Client: My target is a DUF1833 domain-containing protein.

Target sequence: MMTRHVETLFCDDIRHEIGGKLSYIGVYSGGLFVPAFPVTLPKLCLSVRIVTPANEPLRTLILRVLKDEENLQELTLDEDQLAAASDADEDAAEERIQMTQFMLVFSPIQFDEPCTLKVRVQTETGELRGMALKVDQLPSMFAQDLAPSGA

Starting binder: KMKLKFKFPQPDLGNKNRVQVREEIDVDDEDDDDEGAYIIIIVTATRDKKGYISIDKDIYVEFFTKEKLDELVKRKKKQ

Predicted complex (target, then binder):
Amino acid sequence: MMTRHVETLFCDDIRHEIGGKLSYIGVYSGGLFVPAFPVTLPKLCLSVRIVTPANEPLRTLILRVLKDEENLQELTLDEDQLAAASDADEDAAEERIQMTQFMLVFSPIQFDEPCTLKVRVQTETGELRGMALKVDQLPSMFAQDLAPSGA
Amino acid sequence: KMKLKFKFPQPDLGNKNRVQVREEIDVDDEDDDDEGAYIIIIVTATRDKKGYISIDKDIYVEFFTKEKLDELVKRKKKQ
Repeated sequence: MMTRHVETLFCDDIRHEIGGKLSYIGVYSGGLFVPAFPVTLPKLCLSVRIVTPANEPLRTLILRVLKDEENLQELTLDEDQLAAASDADEDAAEERIQMTQFMLVFSPIQFDEPCTLKVRVQTETGELRGMALKVDQLPSMFAQDLAPSGA
Repeated sequence: KMKLKFKFPQPDLGNKNRVQVREEIDVDDEDDDDEGAYIIIIVTATRDKKGYISIDKDIYVEFFTKEKLDELVKRKKKQ
């Protein structure tokens, strides 16, 4: 039985392809590592996919992106917005799903110190948590920014 | 940072099996002139083989600074 959940993906860029497809470029698997702080990234992208059973459509939605405990961005959808495209068919099989996808592009984004980016989705029945991204410094032996070809 | 609130465009399926509606929103006057957002909202209504209707919602939001916007305008002028 499927329950409501959120899937998150952090990456460097999202390219919109012909045919309505997306390419995710530079996908992070949980950590974003930089040579030093402070650092400014020219772009950081976040895909948030909120998956719900079709017989449990969302009635409210607040998407929060947090840097540690600080609210960076907040997007709100109220019940009228979510209910207007009604799909509350109680005869629908429970394995059918509904997808709401947010693609957030921060251009640029600055980090003064190590932190954790968190994704929280508040619904009428509770809060869903996506996977976080830890922003941290590389170990010093990997933080060398040499131009080795120097040729 | 700014809080964004937007409204989905409403698809009307009628007798069709699939309808997609799209809306673009520029938000550049929230608190000052230093930041903005560009929003694309796509709502797709699809009728399946059993006659059930499903709604998919895609929301694209780009947050940018005035410095970034000025840089992009300068680059376009060189084209």

Consultant: Every structure and binding outcome here is a computed prediction, not a measurement.

Client: I'm thinking about Asp56Pro for the binder, at a strand position that grazes target Met99. Worth it?

Consultant: Probably not; binding is predicted to fall sharply. No reliable complex emerges. Proline lacks a backbone NH and likely distorts this strand, which pairs with the target's Met99 to Ser107 stretch.

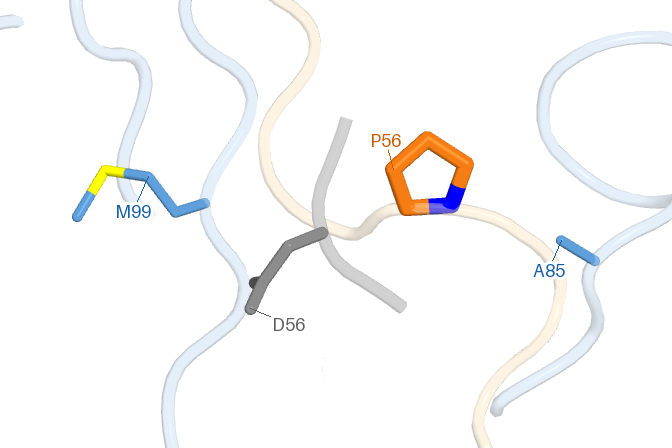
Asp56Pro overlaid on the reference pose, with the old side chain gray, the new one orange, and target Ala85 and Met99 blue. The close-ups each come from a single predicted structure, whose polar contacts are dashed; a bond that most other predictions lack is treated as absent in the text.

Client: Does Asp56Gly, at that same spot, bind more tightly than the reference, our best design so far?

Consultant: No, about as tightly, by prediction. Glycine still grazes target Met99, suggesting the aspartate side chain is dispensable.

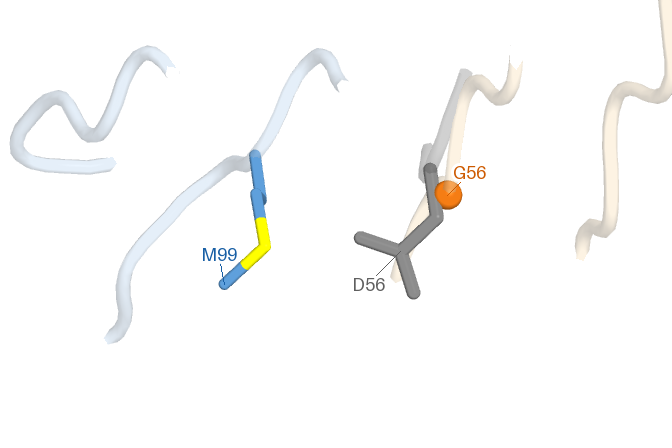
Asp56Gly beside target Met99.

Client: Is binding better with Lys1Gln, Phe8Tyr, Val61Asp and Phe63Trp? The first two sit in loops against target Leu72 and Leu77; the others, on the pairing strand, share target Leu104.

Consultant: No, it is predicted to be far worse, with no dependable placement. A charge in Val61's hydrophobic site is a plausible cause, though not isolated.

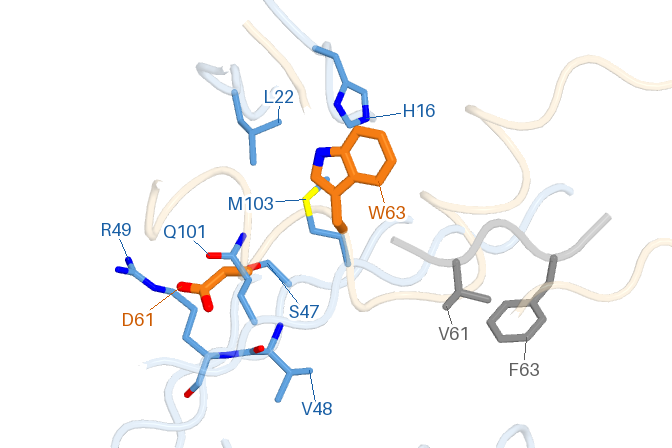
Phe63Trp and Val61Asp overlaid on the reference pose, with target His16, Arg49 and Met103.

Client: Are Lys1Trp, Phe6Met, Ile59Thr and Val61Trp worth making? In order, the old residues contact target Leu72, Leu75 and Leu77, Phe102, and Leu104.

Consultant: Probably not; a large loss is predicted. The binder's position becomes uncertain. Threonine may supply too little hydrophobic surface, and tryptophan at 61 too much bulk.

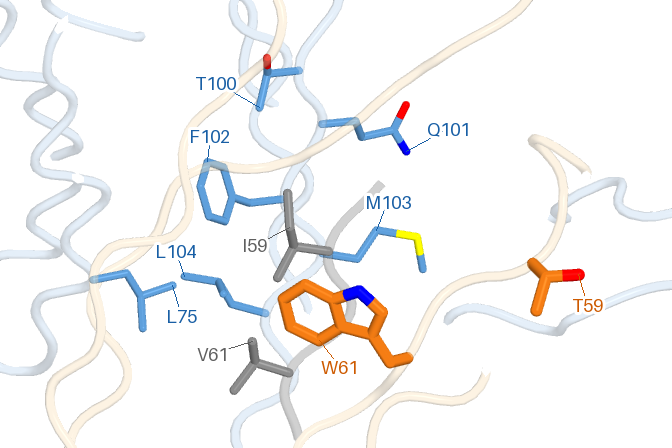
Val61Trp and Ile59Thr overlaid on the reference pose, near target Phe102 and Leu104.

Client: Does Phe63Asp bind more tightly? Phe63 lies against target Gln73, Leu104 and Phe106, with backbone hydrogen bonds to Val105 and Ser107.

Consultant: No, less tightly, the prediction says. Aspartate only skims target Gln73, Val105 and Ser107, and binder Thr65 leaves target Pro108. The ring probably holds this end of the strand against a hydrophobic patch.

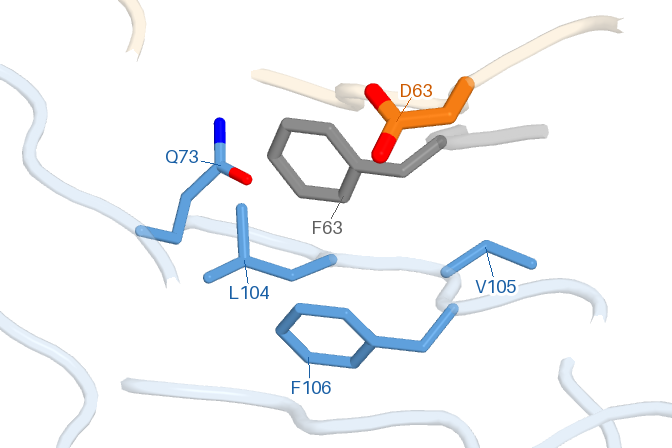
Phe63Asp with target Gln73, Leu104 and Phe106.

Client: Is binding better with Asp48Lys, Phe63Gln, Phe64Tyr and Lys68Tyr? Besides that ring, they replace Asp48's salt bridge to target Arg96 and two faint contacts with target Ser107.

Consultant: No, far worse in the prediction, which finds no convincing complex. Losing the ring while putting a positive charge near arginine could explain it.

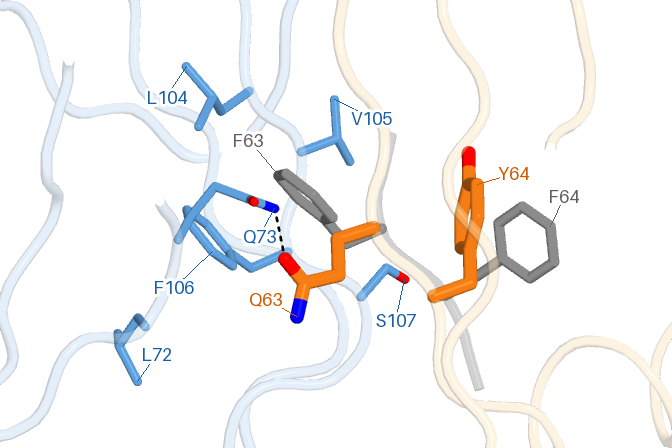
Phe63Gln and Phe64Tyr with target Leu104, Phe106 and Ser107.

Client: Is Phe6Glu worth it? Phe6, in the binder's first strand, covers target Leu75 and Leu77, and its backbone bonds to Gln81.

Consultant: Not for binding; no change is expected. Glutamate just brushes target Gln81, and binder Lys3 and Leu4 lose contacts. New ones, including binder Met2 against target Leu75, may compensate.

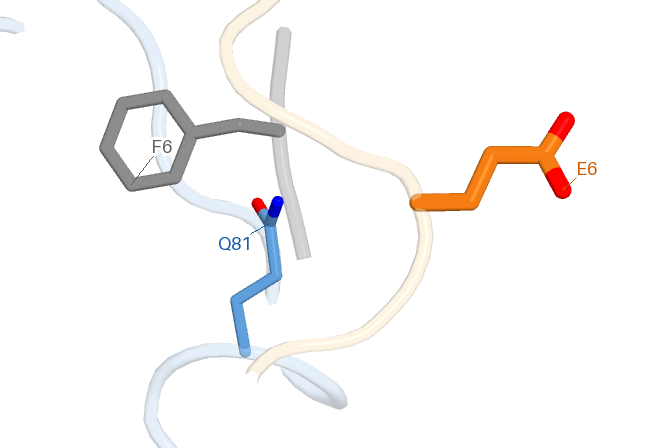
Phe6Glu near target Gln81, with the old binder overlaid on the new pose.

Client: Does Met2Gln bind more tightly? In the reference, this strand residue only skims target Leu72, Gln73 and Glu74.

Consultant: No, predicted binding is about level. Gln2 pairs its backbone with target Glu74 and other contacts shift, so an added hydrogen bond need not mean a gain.

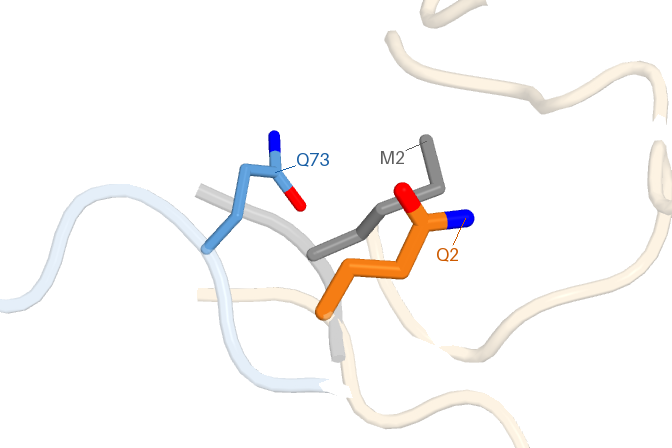
Met2Gln beside target Gln73.

Client: Does the binder do better with Phe8Leu? That loop residue rests on target Leu77.

Consultant: Yes, predicted binding is far better, and this becomes the reference. Leucine keeps that contact, while binder Phe6 gains backbone pairing with target Thr76 and drops its bond to Gln81. The smaller side chain may let the first strand settle along the target.

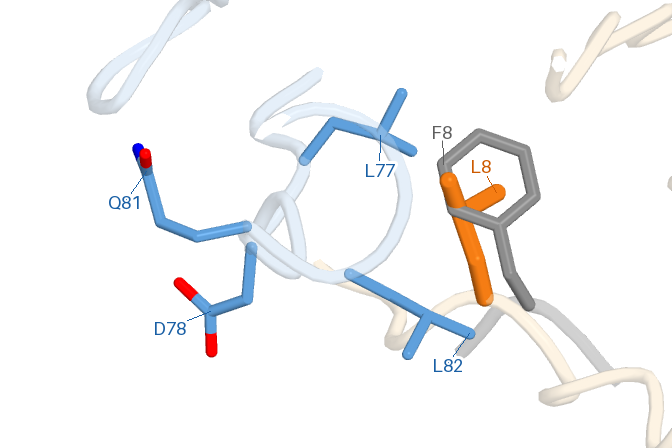
Phe8Leu with target Leu77, Gln81 and Leu82.

Client: What about Lys1Ser, Glu35Arg, Ile53Thr and Asp58Asn? Lys1 meets target Leu72 and forms a salt bridge with Glu70. Binder Glu35 has no lasting contact, Ile53 grazes target Asp87 and Arg96, and Asp58 grazes target Gln101 and Met103. Worth it?

Consultant: Not for binding; no change is expected. Ser1 trades the salt bridge for a hydrogen bond to target Asn71's backbone, and Thr53's backbone bonds to target Arg96. These polar exchanges may balance out.

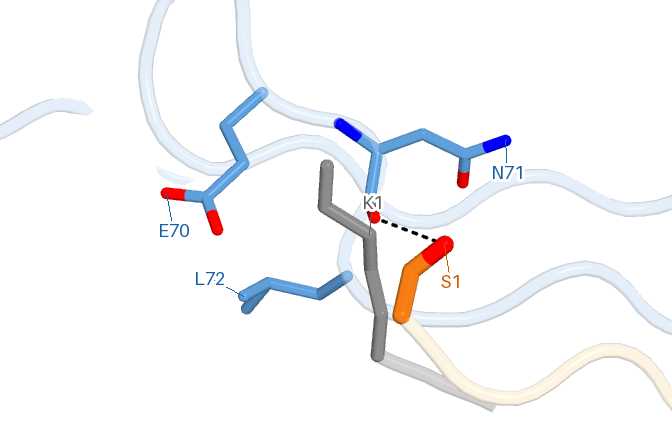
Lys1Ser with target Glu70, Asn71 and Leu72.

Client: Do Lys3Arg, Leu4Ile, Ile53Leu and Lys57Glu tighten binding? Lys3 and Leu4 lie on target Glu74 and Leu75, Ile53 makes only light contact, and Lys57 meets target Thr100 and forms a salt bridge with Glu79.

Consultant: No, much weaker binding is predicted, without a trustworthy arrangement. Glu57 might repel target Glu79, although the other changes could contribute.

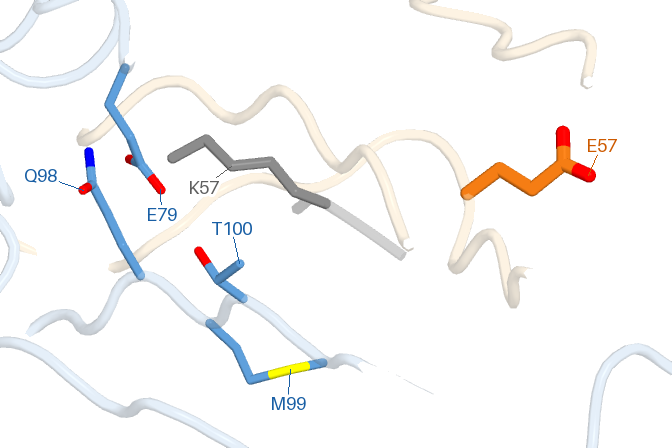
Lys57Glu overlaid on the reference pose, near target Glu79 and Thr100.

Client: Is binding better with Asp48Tyr, Ile53Asn, Asp58Asn and Tyr60Trp? Of these strand residues, Tyr60 lies across target Met103 and Val105; the rest make glancing contacts.

Consultant: No, it is predicted to be far worse, and the docking is unresolved. Tryptophan may fit poorly at 60, but that is not isolated. Asp58Asn is a weaker suspect, being tolerated in an earlier round.

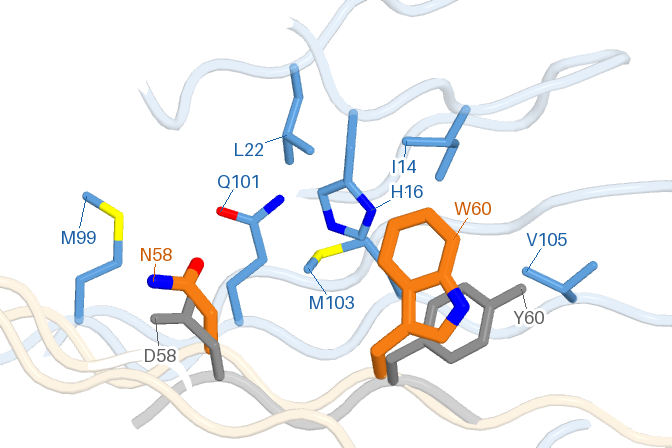
Tyr60Trp and Asp58Asn with target Gln101, Met103 and Val105.

Client: I'm considering Thr65Ile, where the pairing strand meets target Pro108. Worth it?

Consultant: Not for binding, which is expected to hold steady. Isoleucine makes no lasting contact, so touching that proline seems optional.

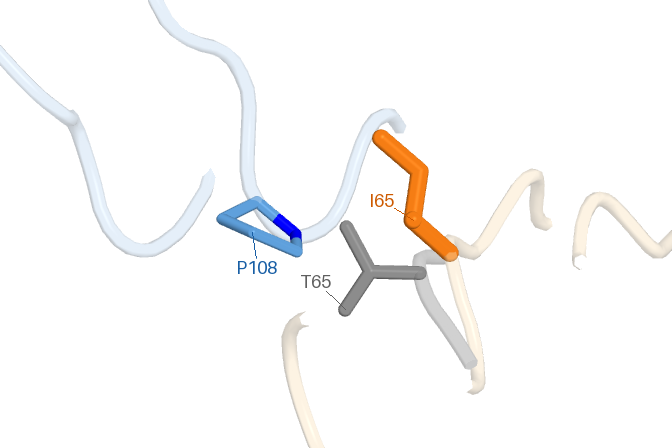
Thr65Ile with target Pro108.

Client: Do Phe6Ala, Lys57Tyr, Ile59Trp and Lys68Tyr give tighter binding? Phe6 covers target Leu75 and Leu77, Lys57 pairs with target Glu79, Ile59 meets target Phe102, and Lys68, in the helix, skims target Ser107 and Pro108.

Consultant: No, predicted binding is much weaker. Trp59 reaches target Leu77 and Tyr68 rests on target Ser107 and Pro108, but the salt bridge goes, and binder positions 6 and 8 lose their packing on Leu77. Tryptophan may displace better-fitting partners.

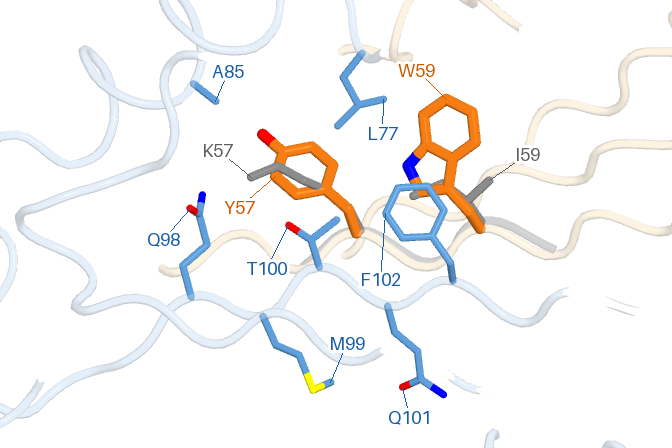
Lys57Tyr and Ile59Trp with target Leu77, Thr100 and Phe102.

Client: Is binding better with Lys1Ser, Phe6Leu, Asp58Asn and Phe64Met? Lys1 contacts target Glu70 and Leu72, Phe6 covers target Leu75 and Leu77, and the other two touch only lightly.

Consultant: Yes, better binding is predicted, and all four join the reference. Leu6 keeps target Leu77 and the backbone pairing, while binder Val61 now reaches target Leu75. Leucine may leave room for closer packing, though no change can be credited alone.

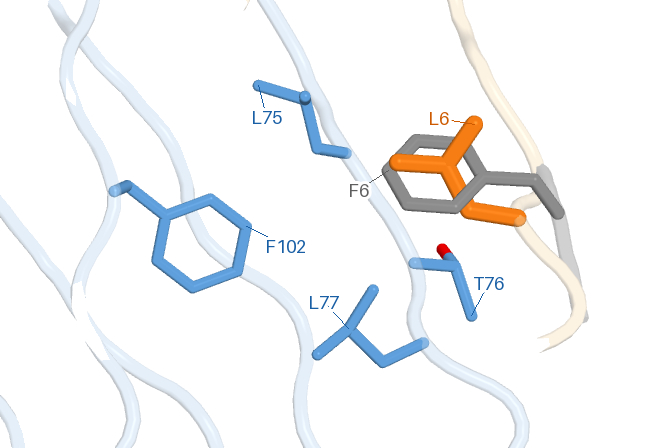
Phe6Leu with target Leu75, Leu77 and Phe102.

Client: Are Ser1Thr, Lys3His, Gln10Ile and Val61Ile worth it? The first three rest on target Leu72, Glu74 and Gln81, and Val61 on target Leu75 and Leu104.

Consultant: Not for binding; no change is expected. Those contacts persist, Thr1 bonds to target Asn71, and Ile10 adds target Leu82. Isoleucine at 61 probably fits because it resembles valine.

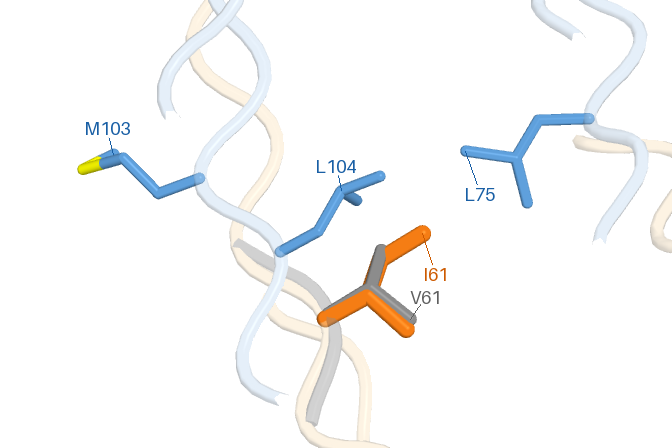
Val61Ile with target Leu75 and Leu104.

Client: Do Lys5Asn, Leu8Thr, Gln10His and Glu62Ile tighten binding? Lys5 grazes target Thr76, and the others lie against target Leu77, Gln81 and Val105, respectively.

Consultant: No, a steep drop is predicted, with no credible bound arrangement. Threonine may be too short and polar for target Leu77, though the other changes cloud that reading.

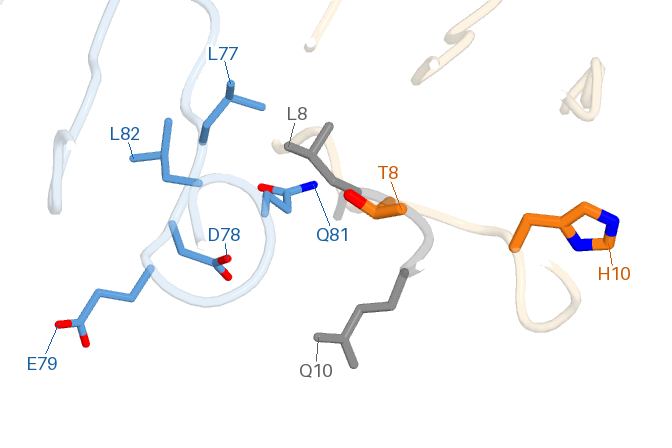
Leu8Thr and Gln10His with target Leu77 and Gln81.

Client: Is binding better with Lys68Arg? This helix lysine now hydrogen-bonds to target Ser107.

Consultant: No, about the same in the prediction. Arginine holds no steady contact, suggesting that bond matters little.

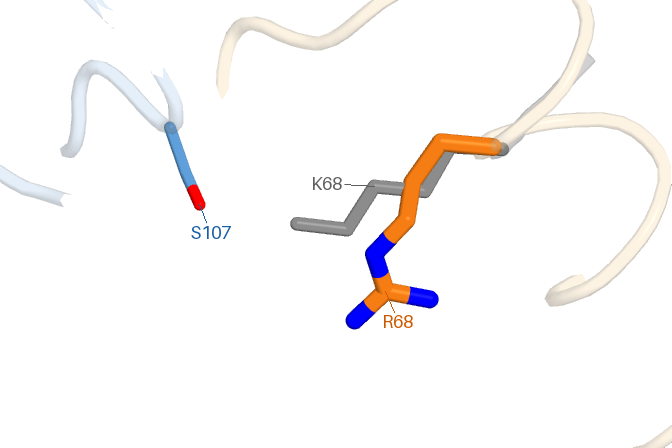
Lys68Arg with target Ser107.

Client: Which design ranks highest?

Consultant: The one carrying Lys1Ser, Phe6Leu, Phe8Leu, Asp58Asn and Phe64Met, predicted to bind far better than the start.

Its sequence: SMKLKLKLPQPDLGNKNRVQVREEIDVDDEDDDDEGAYIIIIVTATRDKKGYISIDKNIYVEFMTKEKLDELVKRKKKQ

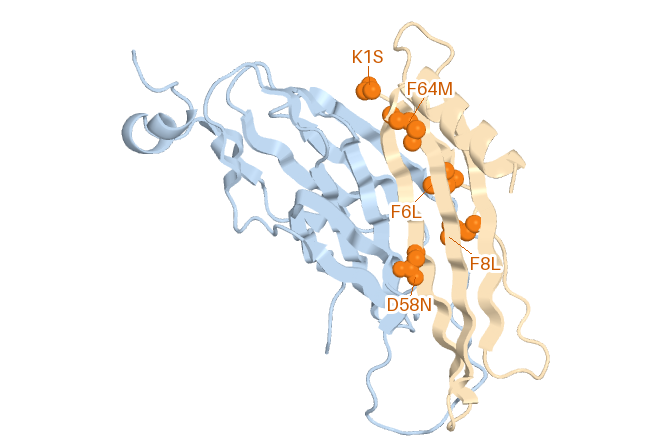
The whole complex, target pale blue and binder pale orange, with side chains that differ from the start as orange spheres.

Client: So what does this target want from a binder?

Consultant: The predictions favor two strands paired backbone to backbone with the target: binder positions 2, 4 and 6 along target Glu74 to Asp78, and 57, 59, 61 and 63 along target Met99 to Ser107.

Between them, they favor medium-sized hydrophobic side chains over target Leu75, Leu77, Phe102 and Leu104. Leucine at binder position 8 has the clearest support, accompanied by leucines at 4 and 6, isoleucine at 59, and valine or isoleucine at 61. Keeping Phe63 is favored too, as are Lys57 and Tyr60, less certainly. Positions 2, 65 and 68 look tolerant.

They argue against proline at 56 and aspartate at 63. From combined changes only, they also caution against tryptophan at 59 to 61, negative charge at 57 or 61, and threonine at 8 or 59.